Mutating an antibody against UDP-glucose 4-epimerase

The target is a bacterial UDP-glucose 4-epimerase: MNLAVTGGAGFLGYHICKRLSDKFSKIVIIDIAEINKEEYPGNCTFFKVDVRDRQKLKSVLKEVDFVIHSAAALPLWKKKDIFDTNIEGTKNVLTAAEDNGIKRVIFVSSTAVYGVPEKHPIYEDDPLIGVGPYGESKIIAEKICEEFRQKEMCVPIVRPKTFIGTGRLGVFQELSMRM

The starting antibody Fv, numbered sequentially along each chain, is: VH: EVKLEESGGGLVQPGGSMKLSCAASGFSNSIIFTDWVRQSPEKGLEWVAEIFYYEKFRAIHYAESVKGRFTVSRDDSKSSVYLQMNSLRAEDTGIYYCSGYSPDYWGQGTLVTVSA VL: QVVLTQSPGIMSASPGEKVTITCSASSSIDNVYWFQQKPGTSPKLWIYSTDNLQSGVPARFRGSGSGTSYSLTISRMEAEDAATYYCQQQDSSLQTFGGGTKLEIK

A model of the two together, with the target as the first chain:
Amino acid sequence: MNLAVTGGAGFLGYHICKRLSDKFSKIVIIDIAEINKEEYPGNCTFFKVDVRDRQKLKSVLKEVDFVIHSAAALPLWKKKDIFDTNIEGTKNVLTAAEDNGIKRVIFVSSTAVYGVPEKHPIYEDDPLIGVGPYGESKIIAEKICEEFRQKEMCVPIVRPKTFIGTGRLGVFQELSMRM
Amino acid sequence: EVKLEESGGGLVQPGGSMKLSCAASGFSNSIIFTDWVRQSPEKGLEWVAEIFYYEKFRAIHYAESVKGRFTVSRDDSKSSVYLQMNSLRAEDTGIYYCSGYSPDYWGQGTLVTVSA
Amino acid sequence: QVVLTQSPGIMSASPGEKVTITCSASSSIDNVYWFQQKPGTSPKLWIYSTDNLQSGVPARFRGSGSGTSYSLTISRMEAEDAATYYCQQQDSSLQTFGGGTKLEIK
């Protein structure tokens, strides 16, 4: 079975490729950033494609069985680029997956969808307030995932903390359970 | 390319109402932000409201100073965003701009004067 | 609500002089945007995300800062740089502008 990882050149994406290389015949890496191919498992193939390009995504996702969508704009990007990447990019990945008959897309969201909580801990049904462009864009991307769930696509949502050195092992355990 | 044009400004008495329009063209069909920003000599630039829209999804935010009095809306068929201003006060006087994207684009502004 | 305080409110600079305009936030934010406005015209985006120059902005401009302290610097003042400069934060849904710094040429 073949896996595609959007954002596979990033920190999380790299470790996804490393940990899952033994479970898939081929891993397709989709990112706008270049990779050092020598640092990746031998069954990885890289395509320099922006998730905002739906047609290239459709082409690259041929013969892919599973997608992990981890590509996202950085929070310090220009507001429009954050929204185009996180919202339109997610719509494009899901649409291209649907066009290729792919039944399972794991969406990597963020705990930023909860905003700045008044209390700890955060509960699953807490309001999604979305402080700032990044959090708001992820909330809307999750709603797009819900639309595709209604079309009988399996779209699990994983919400790791933004990368400040915490929860990395938990993310991989959660991804493994959703595989 | 992208063009923004405000209209609907003028003179209004305190407590009155006014509706501003922002006609937009040249935007892509994917993601659209439209902000209302006003300017006065005393306060300089002051953000008023934002509407974001993508397909059926909307998000609308207001400055505290106008919340409950101002309403932003959009007419997709006319590619226009509106600012309905109610219970106007003297401190609402200023030039009202609509702006787009990040914001990379600004209209020329429309003057609103709230005076007895 | 994050309050942005710009300093100075008004300043003058001679051609070739280094100019620094500051923007202080009432609480920590991730970045600021800078806008240039000349009399009778609409504001223009000048610097986005703290330190990125908008297309067409001269290389003599620089943005910097983090947390609660941000600045716009002109390495060598030119007559065309005379304008009012505003900082803005967009880190939350409730955006705010600084009060502006009017920069005049001597």
């Amino acid at each position: 079975m073949n896996l595609a990882v959007t954002g596979g050149a990033g920190f999380l994406g790299y470790h996804i490729c490393k940990r899952l290389s033994d479970k898939f015949s081929k891993i397709v890496i989709i990112d706008i950033a270049e990779i050092n191919k020598e640092e990746y498992p031998g069954n990885c193939t890289f395509f320099k494609v922006d998730v905002r390009d739906r047609q290239k995504l459709k082409s690259v996702l041929k013969e892919v069985d599973f997608v992990i969508h981890s590509a996202a704009a950085l929070p310090l990007w220009k507001k429009k680029d954050i929204f185009d990447t996180n919202i339109e990019g997610t719509k494009n990945v899901l649409t291209a997956a649907e066009d290729n008959g792919i039944k399972r897309v794991i969406f990597v969201s963020s705990t930023a969808v909860y905003g700045v909580p008044e209390k700890h801990p955060i509960y699953e049904d807490d309001p999604l307030i979305g402080v700032g462009p990044y959090g708001e864009s992820k909330i809307i991307a999750e709603k797009i995932c819900e639309e595709f769930r209604q079309k009988e696509m399996c779209v699990p949502i994983v919400r790791p903390k933004t990368f400040i050195g915490t929860g990395r092992l938990g993310v991989f355990q959660e991804l493994s359970m959703r595989m | 390319e992208v063009k923004l044009e405000e209209s609907g400004g003028g003179l209004v008495q305190p407590g009155g109402s006014m509706k501003l329009s922002c006609a937009a063209s040249g935007f892509s069909n994917s993601i659209i932000f439209t902000d209302w920003v006003r300017q006065s000599p005393e306060k300089g630039l002051e953000w008023v409201a934002e509407i974001f829209y993508y397909e059926k999804f909307r998000a609308i935010h207001y400055a505290e100073s106008v919340k409950g009095r101002f309403t932003v809306s959009r007419d997709d068929s006319k590619s226009s965003v509106y600012l309905q201003m109610n219970s106007l006060r003297a401190e609402d006087t200023g030039i009202y701009y609509c702006s787009g994207y990040s914001p990379d684009y600004w209209g020329q502004g429309t003057l609103v004067t709230v005076s007895a | 609500q994050v309050v942005l305080t710009q300093s100075p409110g008004i300043m003058s600079a001679s051609p070739g002089e280094k100019v620094t305009i500051t923007c202080s936030a009432s609480s920590s934010i991730d970045n600021v945007y800078w806008f240039q406005q000349k009399p009778g015209t609409s504001p223009k985006l000048w610097i986005y995300s703290t330190d990125n120059l908008q297309s067409g902005v001269p290389a003599r401009f620089r943005g910097s800062g983090s947390g609660t302290s941000y600045s716009l610097t002109i390495s060598r003042m030119e007559a065309e740089d005379a304008a009012t400069y505003y900082c803005q934060q967009q880190d939350s849904s409730l955006q705010t502008f600084g009060g502006g710094t009017k920069l005049e040429i001597k």

All structures and outcomes here are computed predictions, untested by experiment.

Q: Round 1 makes light Tyr33Ser in CDR-L1 and Ser92Phe in CDR-L3. The tyrosine grazes target Trp77, Lys78 and Lys79, and the serine grazes Val131 and Gly132. Is the antibody predicted to bind less effectively?

A: No, about equally, so the starting design remains the incumbent. Light Ser33 has no steady contact, while Phe92 packs against target Val116 and Val131. The changes may offset each other or simply matter little.

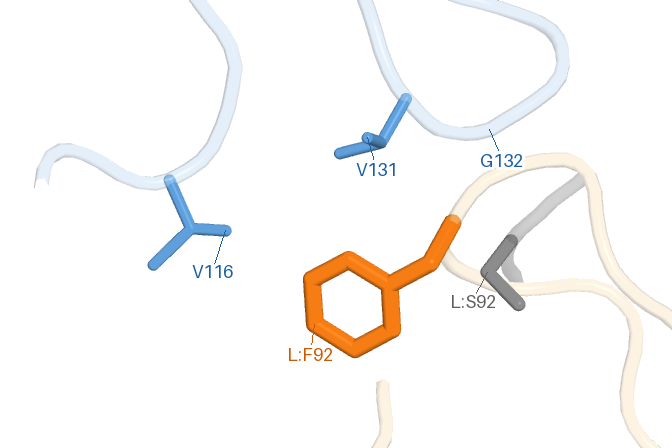
Light Ser92Phe near target Val116, Val131 and Gly132, with the old side chain gray, the new orange and the target blue. In every panel, a dashed line is a polar contact in that particular model; the description keeps to bonds found in a majority of the models.

Q: Round 2 makes heavy Tyr54Phe and Glu55Lys in CDR-H2. The tyrosine rests on target Ile87, Glu88 and Ile144, and the glutamate forms a salt bridge with Lys91. Would ordering this variant give me a better predicted binder?

A: No, a far worse one, with no reliable pose. Placing a positive charge beside target Lys91 is the likelier problem.

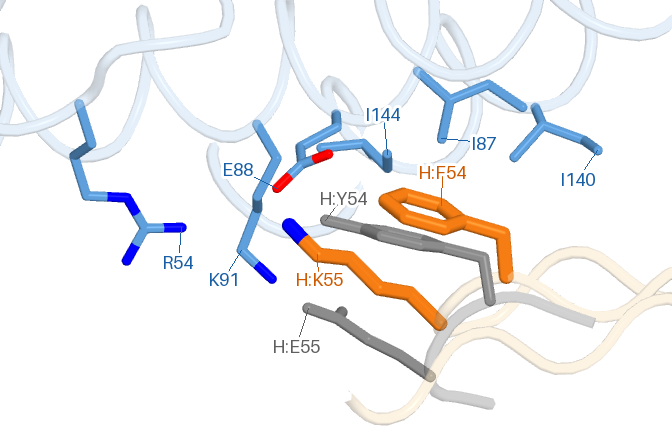
Heavy Tyr54Phe and Glu55Lys, laid onto the earlier pose, near target Ile87, Glu88 and Lys91.

Q: Round 3 makes heavy Phe33Met in CDR-H1, where the ring packs against target Lys79 and Phe83, and light Ser92His, at the edge of target Val131 and Gly132. Would this be a predicted gain or loss?

A: Neither, and the incumbent stays. Heavy Met33 keeps the same partners, suggesting that a flexible hydrophobic side chain can serve here. Light His92 only brushes target Gly130.

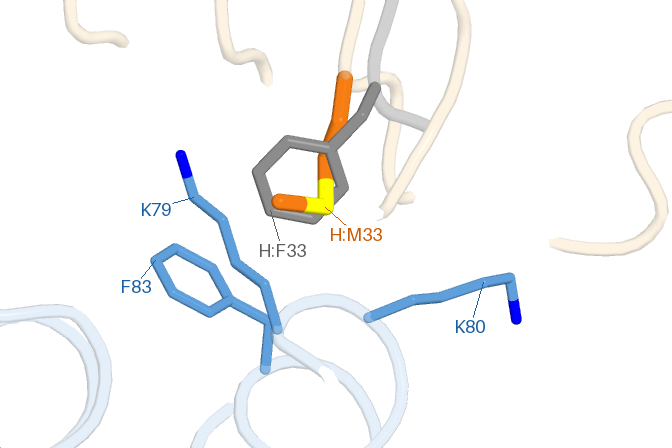
Heavy Phe33Met near target Lys79, Lys80 and Phe83.

Q: Round 4 makes heavy Ser28Glu in CDR-H1 and Phe52Arg in CDR-H2. The serine skims target Lys80, and the ring sits against Phe83, Ile87 and Ile140. Do these mutations damage predicted binding?

A: They do, severely, and no trustworthy pose emerges. That hydrophobic patch is probably a poor home for arginine's charge.

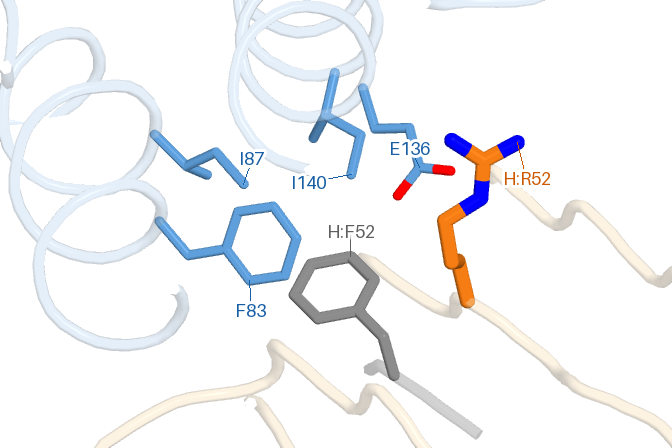
Heavy Phe52Arg near target Phe83, Ile87, Glu136 and Ile140.

Q: Round 5 makes heavy Tyr54Phe, on target Ile87, Glu88 and Ile144, and heavy Tyr101Asp in CDR-H3, where the tyrosine leans on target Lys80. Is association expected to be disrupted?

A: No, the model has it promoted, and this variant becomes the incumbent. Heavy Asp101 adds a salt bridge to Lys80, Phe54 keeps Ile87 and Glu88, and heavy Ser30 gains a backbone hydrogen bond to Lys80. Charge pairing plausibly helps, though neither mutation is tested alone. Phe54 is evidently tolerated, which casts more suspicion on Glu55Lys in round 2.

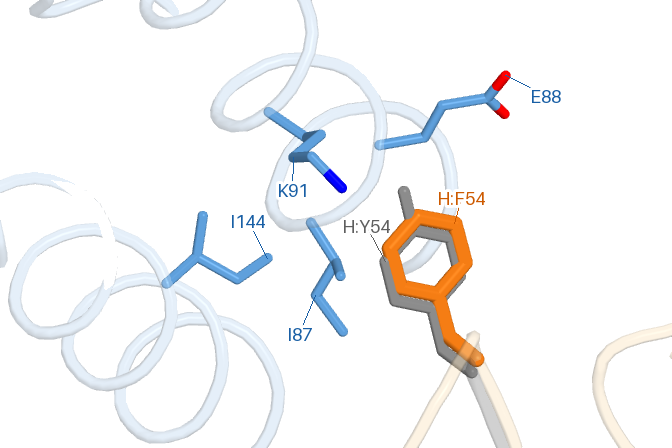
Heavy Tyr54Phe near target Ile87, Glu88, Lys91 and Ile144.

Q: Round 6 makes heavy Phe57Tyr in CDR-H2 and Asp101Ser. The ring lies along target Ile140, Lys143, Ile144 and Glu147, and the aspartate pairs with Lys80. Is this a predicted improvement over the incumbent?

A: No, it is a step backward. Heavy Tyr57 keeps its packing and adds a hydrogen bond to Glu147, but Ser101 hardly reaches Lys80. The lost salt bridge likely outweighs the new bond.

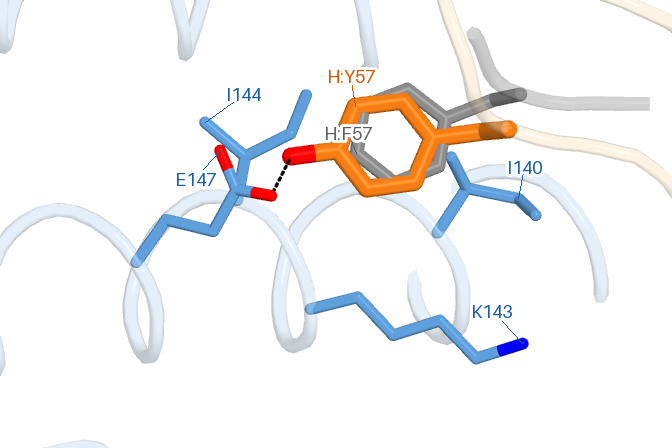
Heavy Phe57Tyr near target Ile140, Lys143, Ile144 and Glu147.

Q: Round 7 makes heavy Asp101Gly, at the salt bridge to target Lys80, and light Gln90Arg in CDR-L3, where the glutamine brushes target Lys79 and Pro133. Does the pair make predicted binding less effective?

A: Yes, much less, and the pose is uncertain. Removing an acid and adding a base near neighboring target lysines could both hurt.

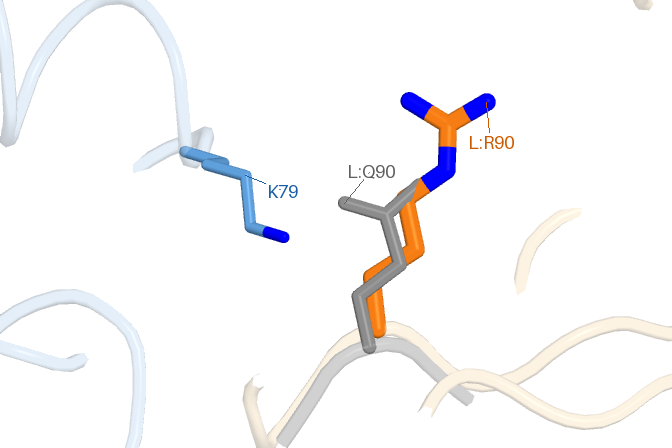
Light Gln90Arg near target Lys79.

Q: Round 8 makes heavy Phe33Trp and Phe52Trp. Both phenylalanines touch target Phe83; the first also meets Lys79, the second Ile87 and Ile140. Would ordering this give me a better predicted binder?

A: No, a worse one. Both tryptophans keep those partners, and Trp52 adds a hydrogen bond to target Glu136. The larger rings may shift the fit, since heavy Ser30 loses its bond to target Lys80 and heavy His61 stops packing against Glu136.

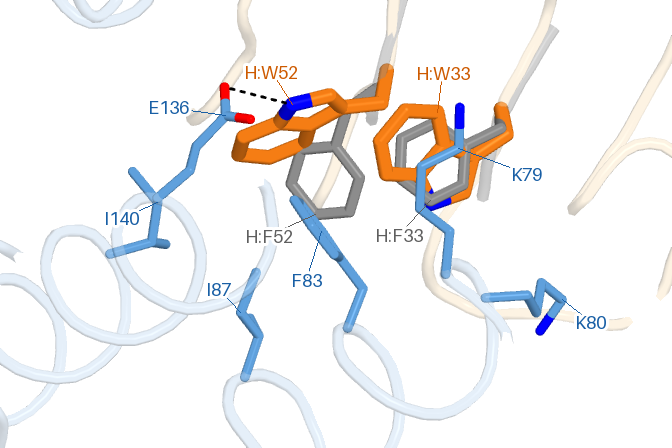
Heavy Phe52Trp and Phe33Trp near target Lys79, Phe83, Ile87 and Glu136.

Q: Round 9 makes heavy Glu55Ala, at the salt bridge to target Lys91, and light Ser49Gly in CDR-L2, where the serine hydrogen-bonds to the backbone of target Leu76. Would binding be predicted to gain or lose?

A: It is a large predicted loss. Heavy Ala55 makes no lasting contact, and light Gly49 merely grazes Leu76. Giving up polar anchors in both chains probably loosens the complex.

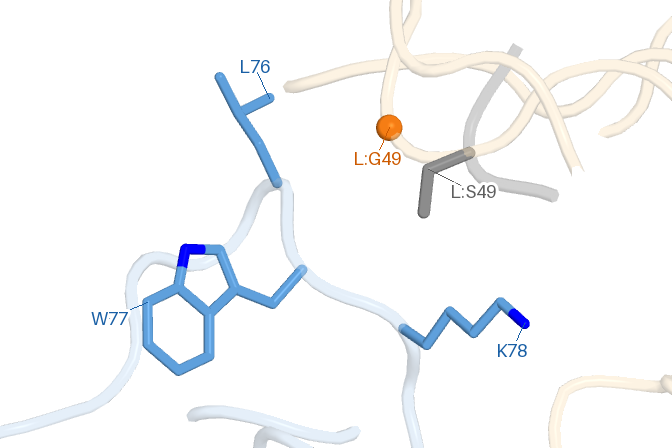
Light Ser49Gly near target Leu76, Trp77 and Lys78.

Q: Round 10 makes heavy Ser30Leu in CDR-H1 and light Asn31Arg in CDR-L1. The serine has a backbone hydrogen bond to target Lys80, and the asparagine skims Leu76. Is binding damaged in the model?

A: It is; predicted binding suffers. Light Arg31 packs against Leu76 and hydrogen-bonds to the backbone of target Pro75, but heavy Leu30 loses steady contact. The new contacts apparently fail to compensate.

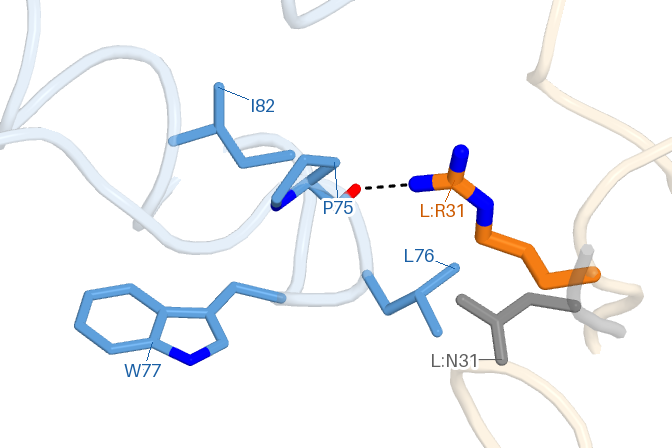
Light Asn31Arg near target Pro75, Leu76, Trp77 and Ile82.

Q: Round 11 makes heavy Ser102Gly in CDR-H3 and light Gln54Tyr in CDR-L2. The serine packs against target Lys78, and the glutamine hydrogen-bonds to it. Is predicted association disrupted?

A: Yes, it weakens. Neither replacement holds a steady contact, suggesting that the grip on Lys78 matters.

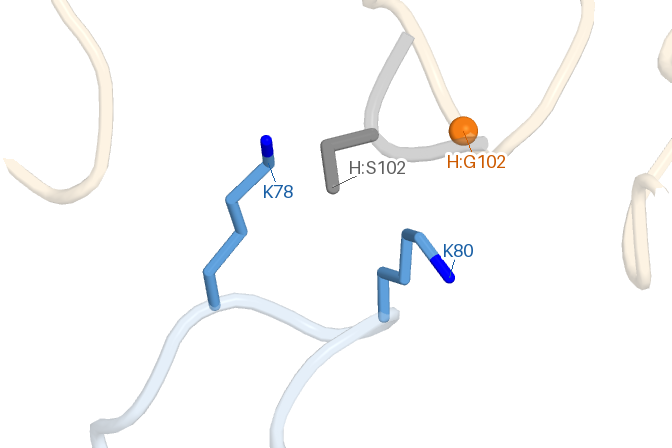
Heavy Ser102Gly near target Lys78 and Lys80.

Q: Round 12 makes heavy Phe52Ile, on target Phe83, Ile87 and Ile140, and light Gln95Leu in CDR-L3, where the glutamine just reaches target Lys79. Is this predicted to improve on the incumbent?

A: No, it falls behind. Heavy Ile52 touches target Phe83 and Glu136 but loses both isoleucines, and light Leu95 finds no stable partner. Hydrophobicity seems insufficient without the ring's shape and reach.

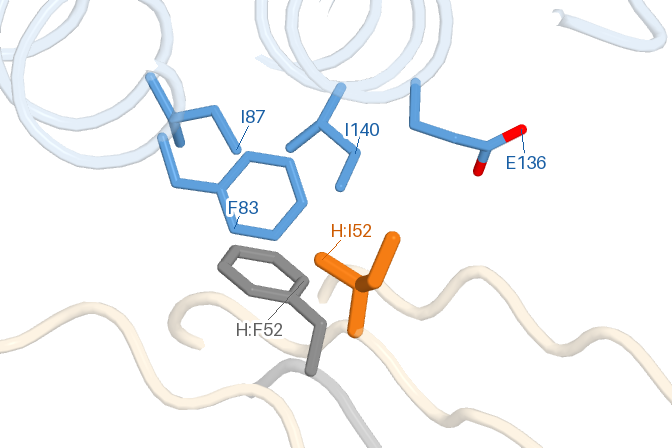
Heavy Phe52Ile near target Phe83, Ile87, Glu136 and Ile140.

Q: Round 13 makes heavy Phe57Tyr, along target Ile140, Lys143, Ile144 and Glu147, and light Asp91Leu in CDR-L3, where the aspartate grazes target Gly132 and Pro133. Is the antibody predicted to bind less effectively?

A: No, more effectively, and this becomes the incumbent. Heavy Tyr57 again hydrogen-bonds to Glu147, now with heavy Asp101 intact. Light Leu91 makes a backbone hydrogen bond with Gly132, as Asp91 does in the starting design, and light Tyr33 bonds to the backbone of target Lys79. Leucine may help seat its loop, but the credit cannot be divided.

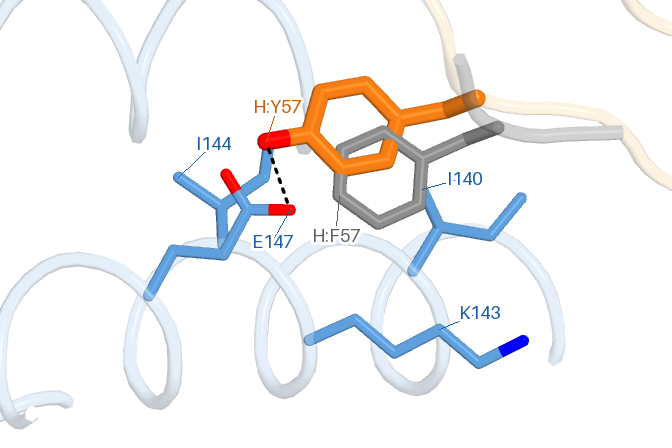
Heavy Phe57Tyr near target Ile140, Lys143, Ile144 and Glu147.

Q: Round 14 makes heavy Phe33Trp, against target Lys79 and Phe83, and heavy Ser102Ala, against target Lys78. Would ordering this give me a better predicted binder?

A: No, a worse one. Trp33 keeps its partners, while Ala102 moves from Lys78 to Lys79. Heavy Ser30 and Ile32 both lose target Lys80, hinting, as in round 8, that tryptophan displaces CDR-H1.

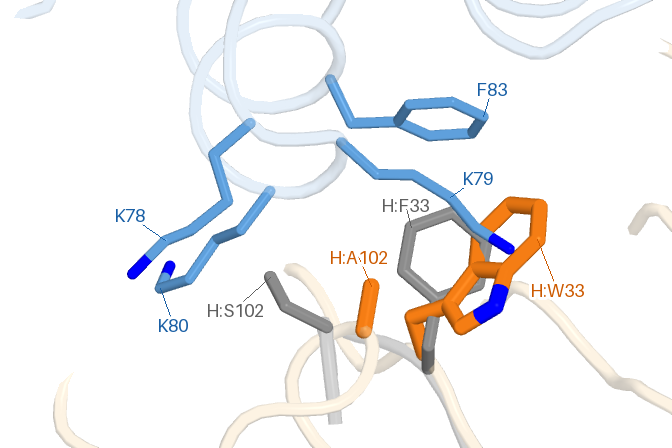
Heavy Phe33Trp and Ser102Ala near target Lys78, Lys79, Lys80 and Phe83.

Q: Round 15 makes heavy Phe52Glu, on target Phe83, Ile87 and Ile140, and heavy Asp104Asn in CDR-H3, where the aspartate forms a salt bridge with target Lys78. Would this be a predicted gain or loss?

A: A large loss, with no dependable pose. Burying a charge on the hydrophobic patch and neutralizing the partner of Lys78 could each be costly.

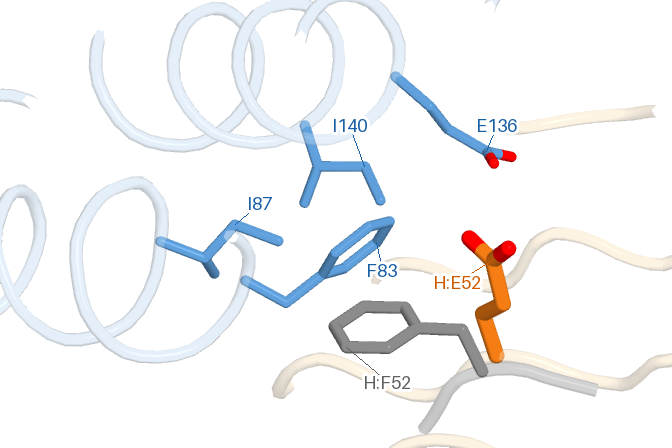
Heavy Phe52Glu, laid onto the earlier pose, near target Phe83, Ile87, Glu136 and Ile140.

Q: Round 16 makes heavy Phe54Glu, on target Ile87 and Glu88, and light Asn31Met, against target Leu76. Do these mutations damage predicted binding?

A: They do, badly, and the model settles on no convincing pose. Glutamate would probably cover Ile87 poorly and repel Glu88; the methionine's part is unknown.

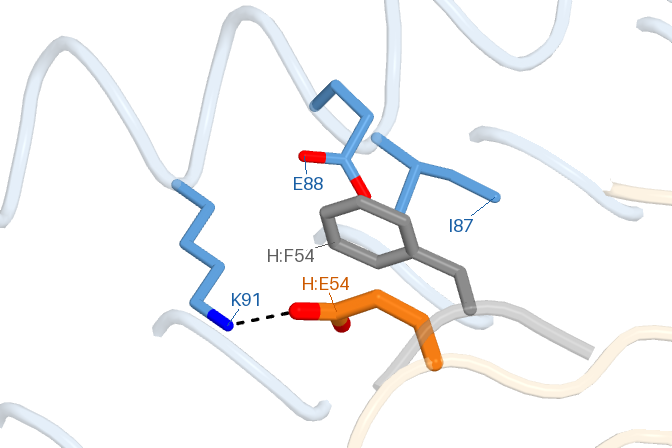
Heavy Phe54Glu near target Ile87, Glu88 and Lys91.

The best design comes from round 13 and carries heavy Tyr54Phe, Phe57Tyr and Tyr101Asp with light Asp91Leu. It is predicted to bind far better than the start, with moderate confidence in the interface: VH: EVKLEESGGGLVQPGGSMKLSCAASGFSNSIIFTDWVRQSPEKGLEWVAEIFYFEKYRAIHYAESVKGRFTVSRDDSKSSVYLQMNSLRAEDTGIYYCSGDSPDYWGQGTLVTVSA VL: QVVLTQSPGIMSASPGEKVTITCSASSSIDNVYWFQQKPGTSPKLWIYSTDNLQSGVPARFRGSGSGTSYSLTISRMEAEDAATYYCQQQLSSLQTFGGGTKLEIK

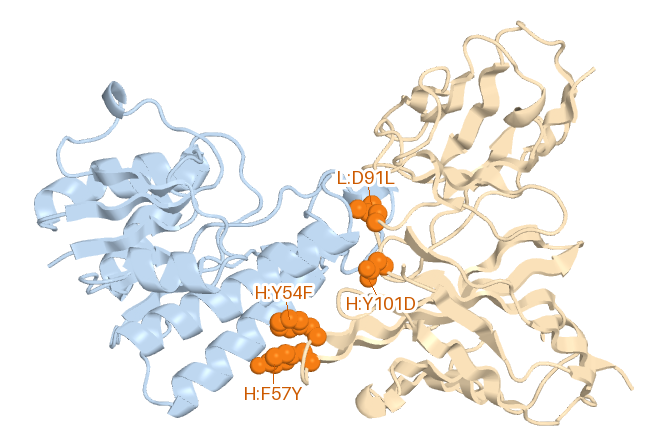
The final complex, with the target pale blue, the binder pale orange and the changed side chains as orange spheres.

Because the mutations come in pairs, advice on single positions is inferred. The predictions favor aromatic cover for the target's helical patch of Phe83, Ile87, Ile140 and Ile144: phenylalanine at heavy 52 and 54, phenylalanine or methionine at heavy 33, and tyrosine at heavy 57, whose hydroxyl reaches target Glu147.

Around that patch they favor complementary charges, with heavy Asp104, Glu50, Asp101 and Glu55 meeting target Lys78, Lys79, Lys80 and Lys91 respectively. Polar residues at heavy 30 and 102 and light 49 and 54 appear worth keeping, while leucine suits light 91. The predictions discourage charges at heavy 52 or 54, tryptophan at heavy 33 or 52, and removing acids or adding bases beside the target's lysines.